User: The target is an SCP2 domain-containing protein from Chloroflexota.

Target sequence: MVTPRYFPPKELLRSAAMSRSRDDIARLFPEMVARFDPQKAEGINANVQFDLAGENGGLYWLKIADQQATLGEGRIENPKMTVRGAADDFAALAHGELNPMQAFMSGRIKIQGDMGLALRFMNMFNLG

Starting nanobody, numbered sequentially: QLQLQESGPGLVKPSETLSLTCTVSGGSVSDRKAIWSWIRQPPGKGLEWIGHISASGKPYYNPSLKNRVTISVDTSKNQFSLKLSSVTAADTAVYYCARIDTSKFGPPSRGQGTLVTVSS

Co-folded model of the target and the binder:
Amino acid sequence: MVTPRYFPPKELLRSAAMSRSRDDIARLFPEMVARFDPQKAEGINANVQFDLAGENGGLYWLKIADQQATLGEGRIENPKMTVRGAADDFAALAHGELNPMQAFMSGRIKIQGDMGLALRFMNMFNLG
Amino acid sequence: QLQLQESGPGLVKPSETLSLTCTVSGGSVSDRKAIWSWIRQPPGKGLEWIGHISASGKPYYNPSLKNRVTISVDTSKNQFSLKLSSVTAADTAVYYCARIDTSKFGPPSRGQGTLVTVSS
């Protein structure tokens, strides 16, 4: 058998590298916080949990209080809502490639908890 | 089995009020674990959340629709409804009603949808 002179680029041989890295996924949350509009967060005091599935996923949280948003990794106590989905689907949402309502209706993004907060969340962070 | 069925006129004139009803069977609009939602999809565009209402009767509306939306529940008929006032051609869409179970991570249950065309 002839050994191919054509050797796929290392990016293709690392098909996991064609998926978004854990660092790429982690950066989605500071970018989302940068979109935060404090004026739309008046009266909100809430913990939000994000549970990103998949090899490069993870646990992230947001705390909204006093018209400020703070971000952390791991699990937060007493979340008013929990958002779950594949890390790649979160990336698609952040880049405008996936409609948030369609993702929710199809089950690609799952939400448990305060659905009034979920609607306001999209507005506070200029999503959708 | 839970079923949701949209009903109402398929044609509405500009400036009038779009009025739809969702009939719920196999479940109750009074279910405290549920919220009842209206969603639409304009032709060639993505899904847009219109609003929802809890079993307690407290509504939440998409601010992009401003003060044009009213969602209400009729427990005696096991129905919930949508009124969207002052419609224009931009309100032409397929409208869906849906049930969201707030106690679990399942996708919403929705009806088949009904096309409403705003045209003179």
């Amino acid at each position: 058998m002839v050994t191919p002179r054509y050797f796929p680029p290392k990016e293709l041989l690392r098909s996991a590298a064609m998926s978004r890295s854990r660092d790429d996924i982690a950066r989605l949350f500071p970018e989302m916080v940068a979109r935060f509009d404090p004026q739309k967060a008046e009266g909100i005091n809430a913990n939000v949990q994000f549970d990103l599935a998949g090899e490069n996923g993870g646990l992230y949280w947001l705390k909204i209080a006093d018209q400020q948003a703070t971000l952390g990794e791991g699990r937060i106590e007493n979340p008013k809502m929990t958002v779950r989905g594949a890390a790649d689907d979160f990336a698609a949402l952040a880049h405008g490639e996936l409609n948030p309502m369609q993702a929710f209706m199809s089950g690609r993004i799952k939400i448990q908890g305060d659905m009034g907060l979920a609607l306001r969340f999209m507005n506070m962070f200029n999503l959708g | 089995q839970l079923q949701l069925q949209e009903s109402g006129p398929g044609l509405v004139k500009p400036s009038e009020t779009l009025s739809l009803t969702c009939t719920v069977s196999g479940g109750s609009v009074s279910d405290r674990k549920a919220i009842w939602s209206w969603i639409r999809q304009p032709p060639g565009k993505g899904l847009e959340w219109i609003g929802h209402i809890s079993a307690s009767g407290k509504p939440y509306y998409n601010p992009s629709l401003k003060n044009r939306v009213t969602i209400s529940v009729d427990t005696s008929k096991n129905q919930f409804s949508l009124k969207l006032s002052s419609v224009t051609a931009a309100d032409t869409a397929v409208y869906y009603c849906a049930r969201i179970d707030t106690s679990k991570f399942g996708p919403p249950s929705r009806g088949q949808g009904t096309l409403v065309t705003v045209s003179s």

Model: Every structure and outcome here is a computed prediction, not a laboratory measurement.

User: What does the binder mutation Y61F do?

Model: It performs about the same as the starting design, which remains the parent. Y61, in CDR2, only grazes target L119, and F61 makes no consistent target contact, so the hydroxyl appears to matter little.

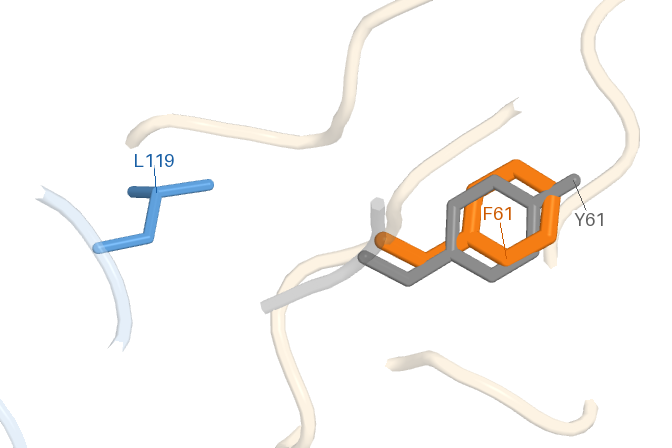
Y61F is shown beside target L119, with the old side chain gray, the new one orange and target residues blue. Dashes in these pictures mark polar contacts in a single prediction; some don't hold up in repeat predictions, and the text doesn't count them.

User: And P107Y, in CDR3?

Model: This variant underperforms in silico and is dropped. P107 lightly brushes target F104, M105, S106 and G107, whereas the tyrosine variant cannot be placed reliably. The loop may need proline's compact shape or restricted backbone.

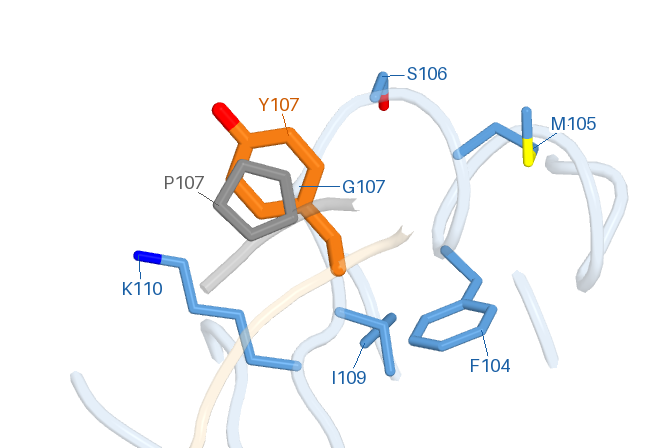
P107Y is shown with target F104 through G107, I109 and K110.

User: What about Y60D together with P108L?

Model: The pair comes out behind in the prediction, so the parent stays. Y60 in CDR2 rests against target G116, and P108 in CDR3 against target F104 and M105. The variant's binding geometry is uncertain, and this comparison alone cannot separate the two mutations.

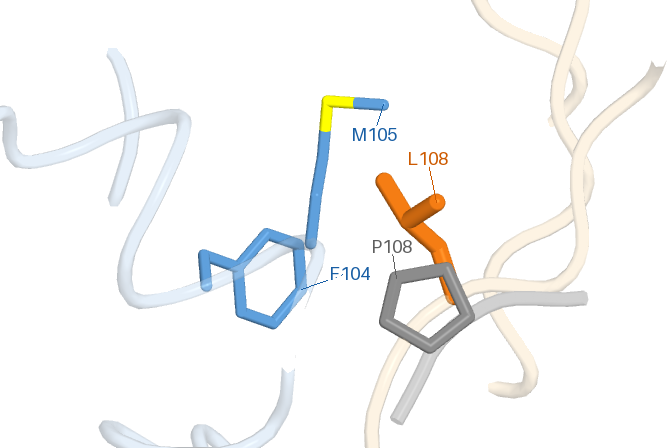
P108L is shown with target F104 and M105.

User: And Y60D alone?

Model: It outperforms the parent in silico and is carried forward. Tyrosine lies against target G116, while aspartate hardly reaches it, so the contacts do not explain the gain. The result does point to P108L as the liability in the previous pair.

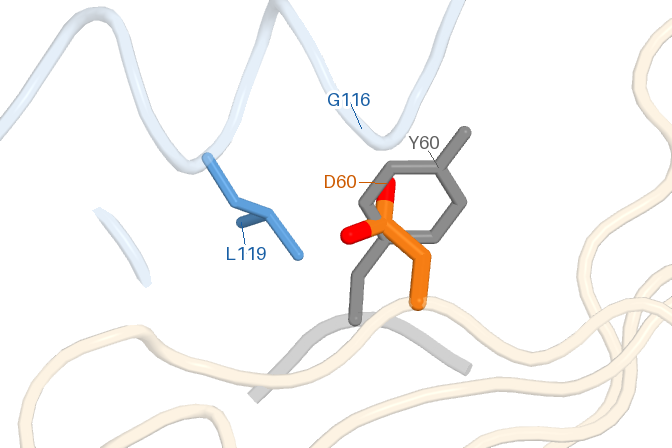
Y60D is shown with target G116 and L119.

User: How do A98G and P107L fare, both in CDR3?

Model: The calculation strongly disfavors them, and neither is kept. In the parent, A98 grazes target M105 and P107 skims target F104 through G107; the variant has no dependable placement. Adding glycine and removing proline could both loosen the backbone, though their effects are not separated.

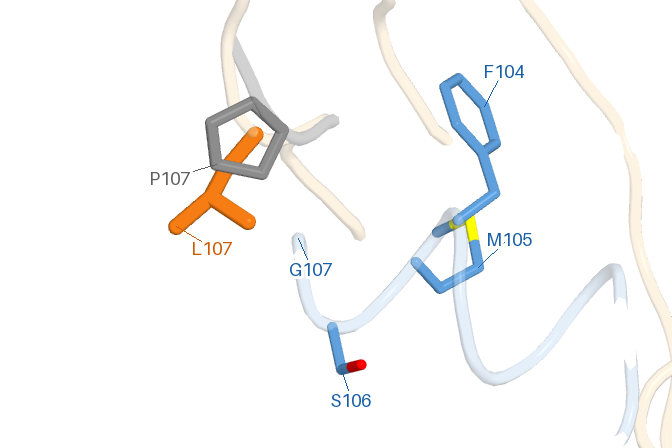
P107L is shown with target F104, M105, S106 and G107.

User: What happens with F105L and P108V?

Model: They are predicted to destabilize the complex greatly and are discarded. Binder F105, in CDR3, lies across target strand residues T82, R84, K110, I111 and Q112, while P108 meets the helical F104 and M105. No reliable arrangement emerges for the variant. Branched side chains may fit these surfaces less well than the rings they replace.

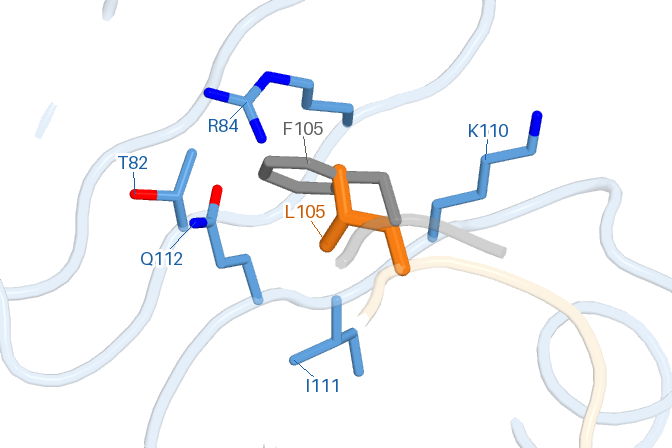
F105L is shown with target T82, R84, K110, I111 and Q112.

User: What about H52R, in CDR2?

Model: It falls far behind in the prediction, leaving the parent in place. H52 sits against target M115, and the arginine variant's contacts cannot be trusted. A long, charged side chain plausibly suits that hydrophobic methionine poorly.

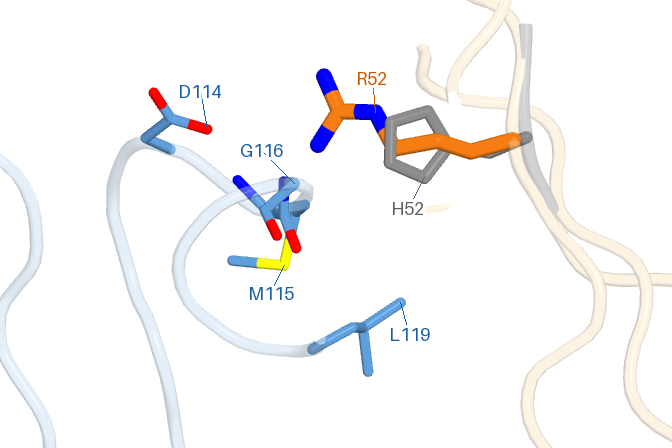
H52R is overlaid on the parent's pose, with target D114, M115, G116 and L119.

User: And P108Y?

Model: It underperforms by a wide margin in silico and is set aside. Like proline, the tyrosine contacts target F104 and M105, and it adds a hydrogen bond to the M105 backbone. However, the nanobody docks differently, suggesting that the larger ring does not fit the original arrangement.

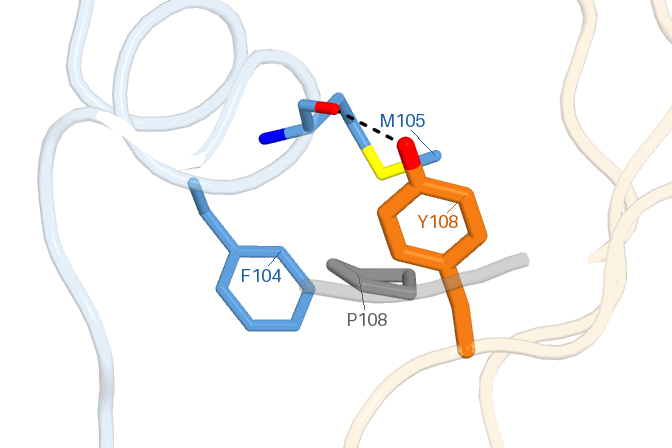
P108Y is shown with target F104 and M105.

User: What do I100L and F105Y do in CDR3?

Model: Together they are heavily disfavored by the calculation, so the parent stands. L100 keeps isoleucine's contacts with target F104 and M115. Y105 gains hydrogen bonds to target R84 and Q112 but loses T82, and binder H52 shifts from target M115 to L119. The new bonds may not repay the altered packing and the cost of stripping water from a hydroxyl, but either mutation could be responsible.

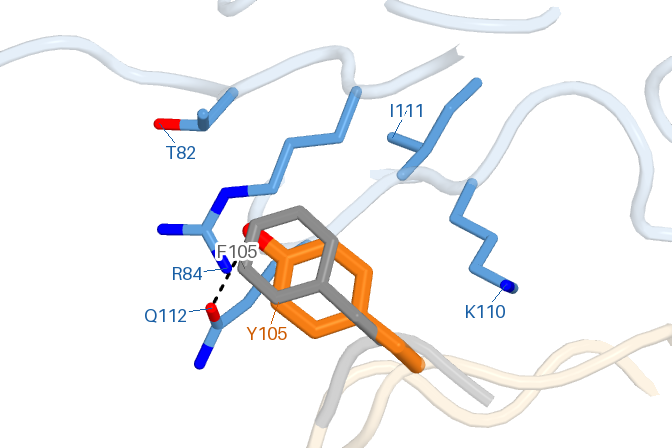
F105Y is shown with target T82, R84, K110, I111 and Q112.

User: How about F105L with P108N?

Model: This variant comes out far behind in the prediction and is not retained. It has no trustworthy pose to compare with the parent's F105 on the target strands and P108 on the helix. Leucine removes a flat aromatic face, and asparagine brings a polar group to a hydrophobic patch; either might hurt.

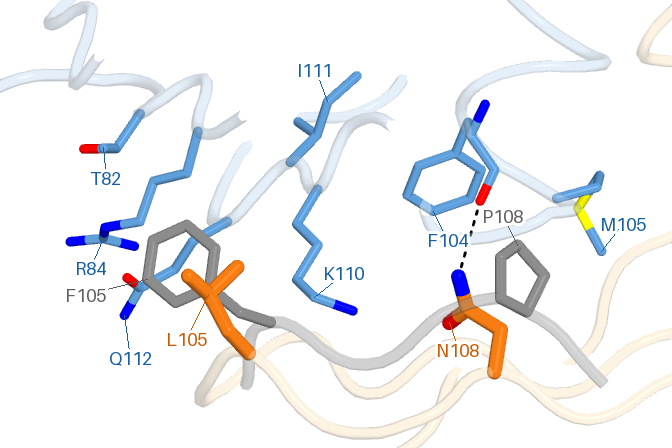
F105L and P108N are shown with target T82, R84, F104, M105 and K110 through Q112.

User: And A55S with P59T, in CDR2?

Model: The pair is predicted to stabilize the complex, and this variant becomes the parent. Neither position makes lasting target contact before or after. Elsewhere, binder W49 gains contact with target A118, and binder D60 settles against target G116. The benefit may be indirect, through a change in CDR2's shape, and cannot be assigned to one mutation.

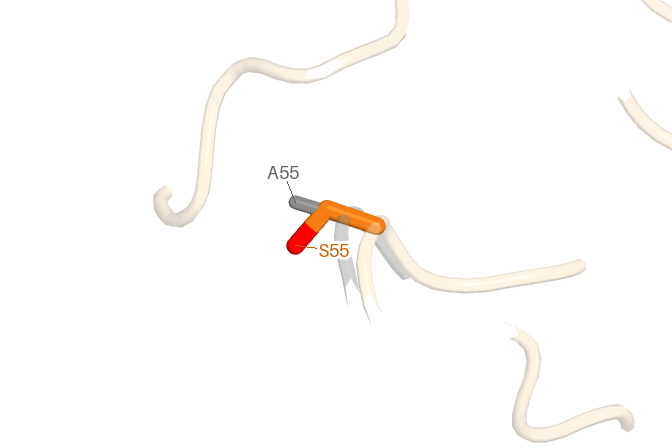
A55S is shown, with no target residue close enough to draw.

User: What about I100F combined with F105Y?

Model: It greatly underperforms in silico and is rejected. F100 retains target F104 and M115 and adds M105 and L119. Y105 hydrogen-bonds to target R84 but loses T82, and binder D60 gains a salt bridge to target R120. Meanwhile, binder W49 loses target M115 and A118, and binder H52 moves from M115 to G116 and L119. Disturbed packing around M115 may outweigh the additions, although F105Y, shared with the earlier I100L variant, could also be at fault.

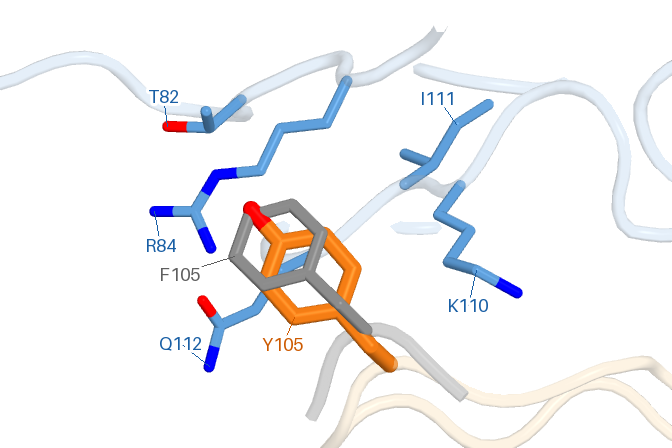
F105Y is shown against target T82, R84 and K110 through Q112.

User: What do K104S and G106A do?

Model: The calculation favors them, and both join the parent. In CDR3, S104 only brushes target I111 and Q112, as lysine does, and position 106 has no consistent target contact either way. The contacts offer no explanation, though alanine might stiffen the loop next to binder F105.

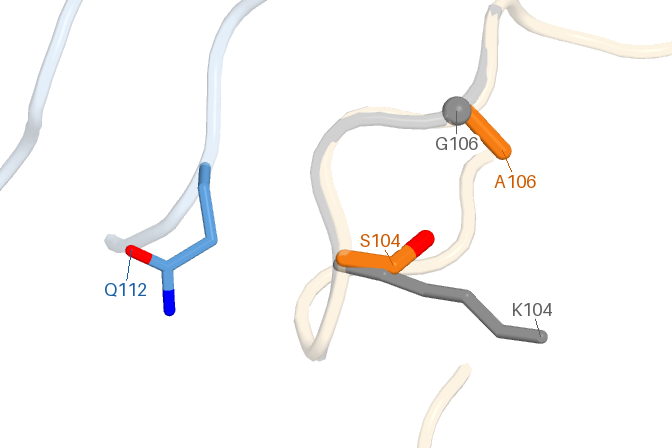
K104S and G106A are shown with target Q112.

User: And K33S, in CDR1?

Model: It is roughly level with the parent in the prediction, so K33 stays. Neither lysine nor serine holds a contact with the target, which fits the neutral result.

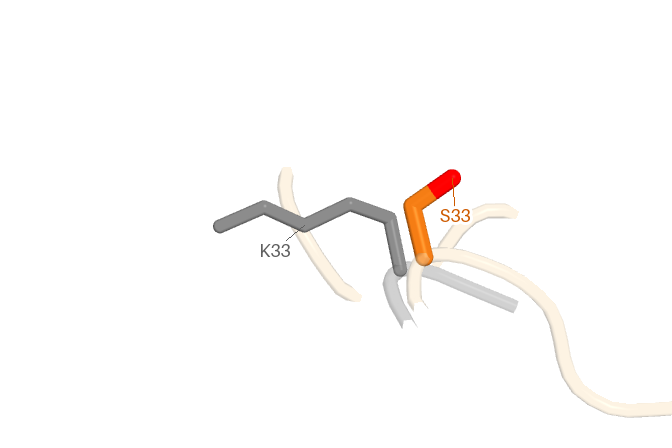
K33S is shown, with no target residue within drawing distance.

User: How do I35V and T102Q fare?

Model: They come out ahead in the prediction and are kept. V35, in CDR1, touches target M115 as isoleucine does. Q102, in CDR3, preserves threonine's backbone-to-backbone hydrogen bond with target G113, and also lies against M115 and hydrogen-bonds to its backbone. Binder N62 loses contact with target L119. Glutamine's longer reach is a plausible source of the gain, but no variant separates it from I35V.

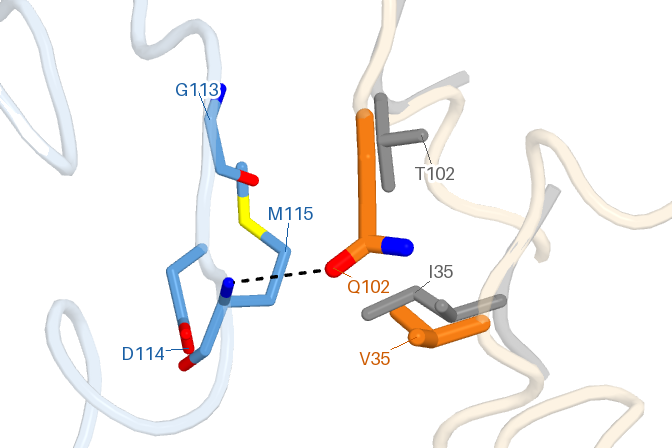
T102Q and I35V are shown with target G113, D114 and M115.

User: Which design is best overall?

Model: The one carrying I35V, A55S, P59T, Y60D, T102Q, K104S and G106A. It far outperforms the starting nanobody in silico, and its interface is predicted with confidence.

Final sequence: QLQLQESGPGLVKPSETLSLTCTVSGGSVSDRKAVWSWIRQPPGKGLEWIGHISSSGKTDYNPSLKNRVTISVDTSKNQFSLKLSSVTAADTAVYYCARIDQSSFAPPSRGQGTLVTVSS

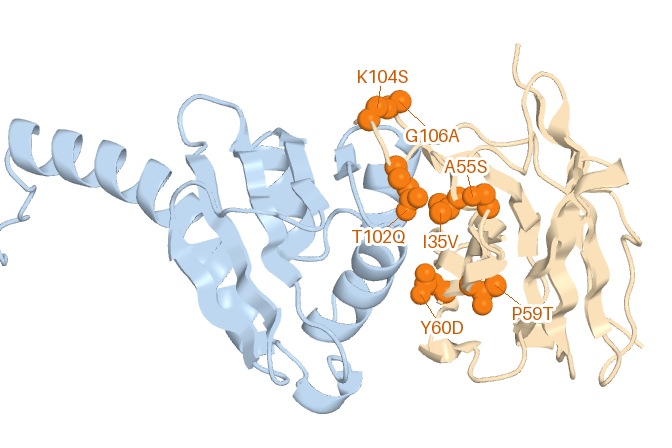
The final complex is shown with the target pale blue, the binder pale orange and side chains that differ from the start as orange spheres.

User: What does this target want from a binder?

Model: The predictions favor a largely hydrophobic cover for its helical surface. Binder framework residues I39, L47 and W49 gather around target M101, with I39, L47 and R110 meeting M105, though none of these positions is varied. Target M115 is surrounded by the binder's aliphatic V35 and I100, the H52 ring, and Q102, which also bonds to the target backbone.

In CDR3, they favor phenylalanine at 105 against the target strands, proline at 107 beside target G107, and proline at 108 on target F104 and M105. At the edges, they favor aspartate at binder position 60 and, as pairs, small side chains at 55 and 59 and at 104 and 106.

They argue against arginine at 52 and against replacing either CDR3 proline. Changes at 100 and 105 also call for caution, although these appear only in double mutants. Extra hydrogen bonds or a salt bridge do not appear to compensate when the pose or the packing around target M115 shifts.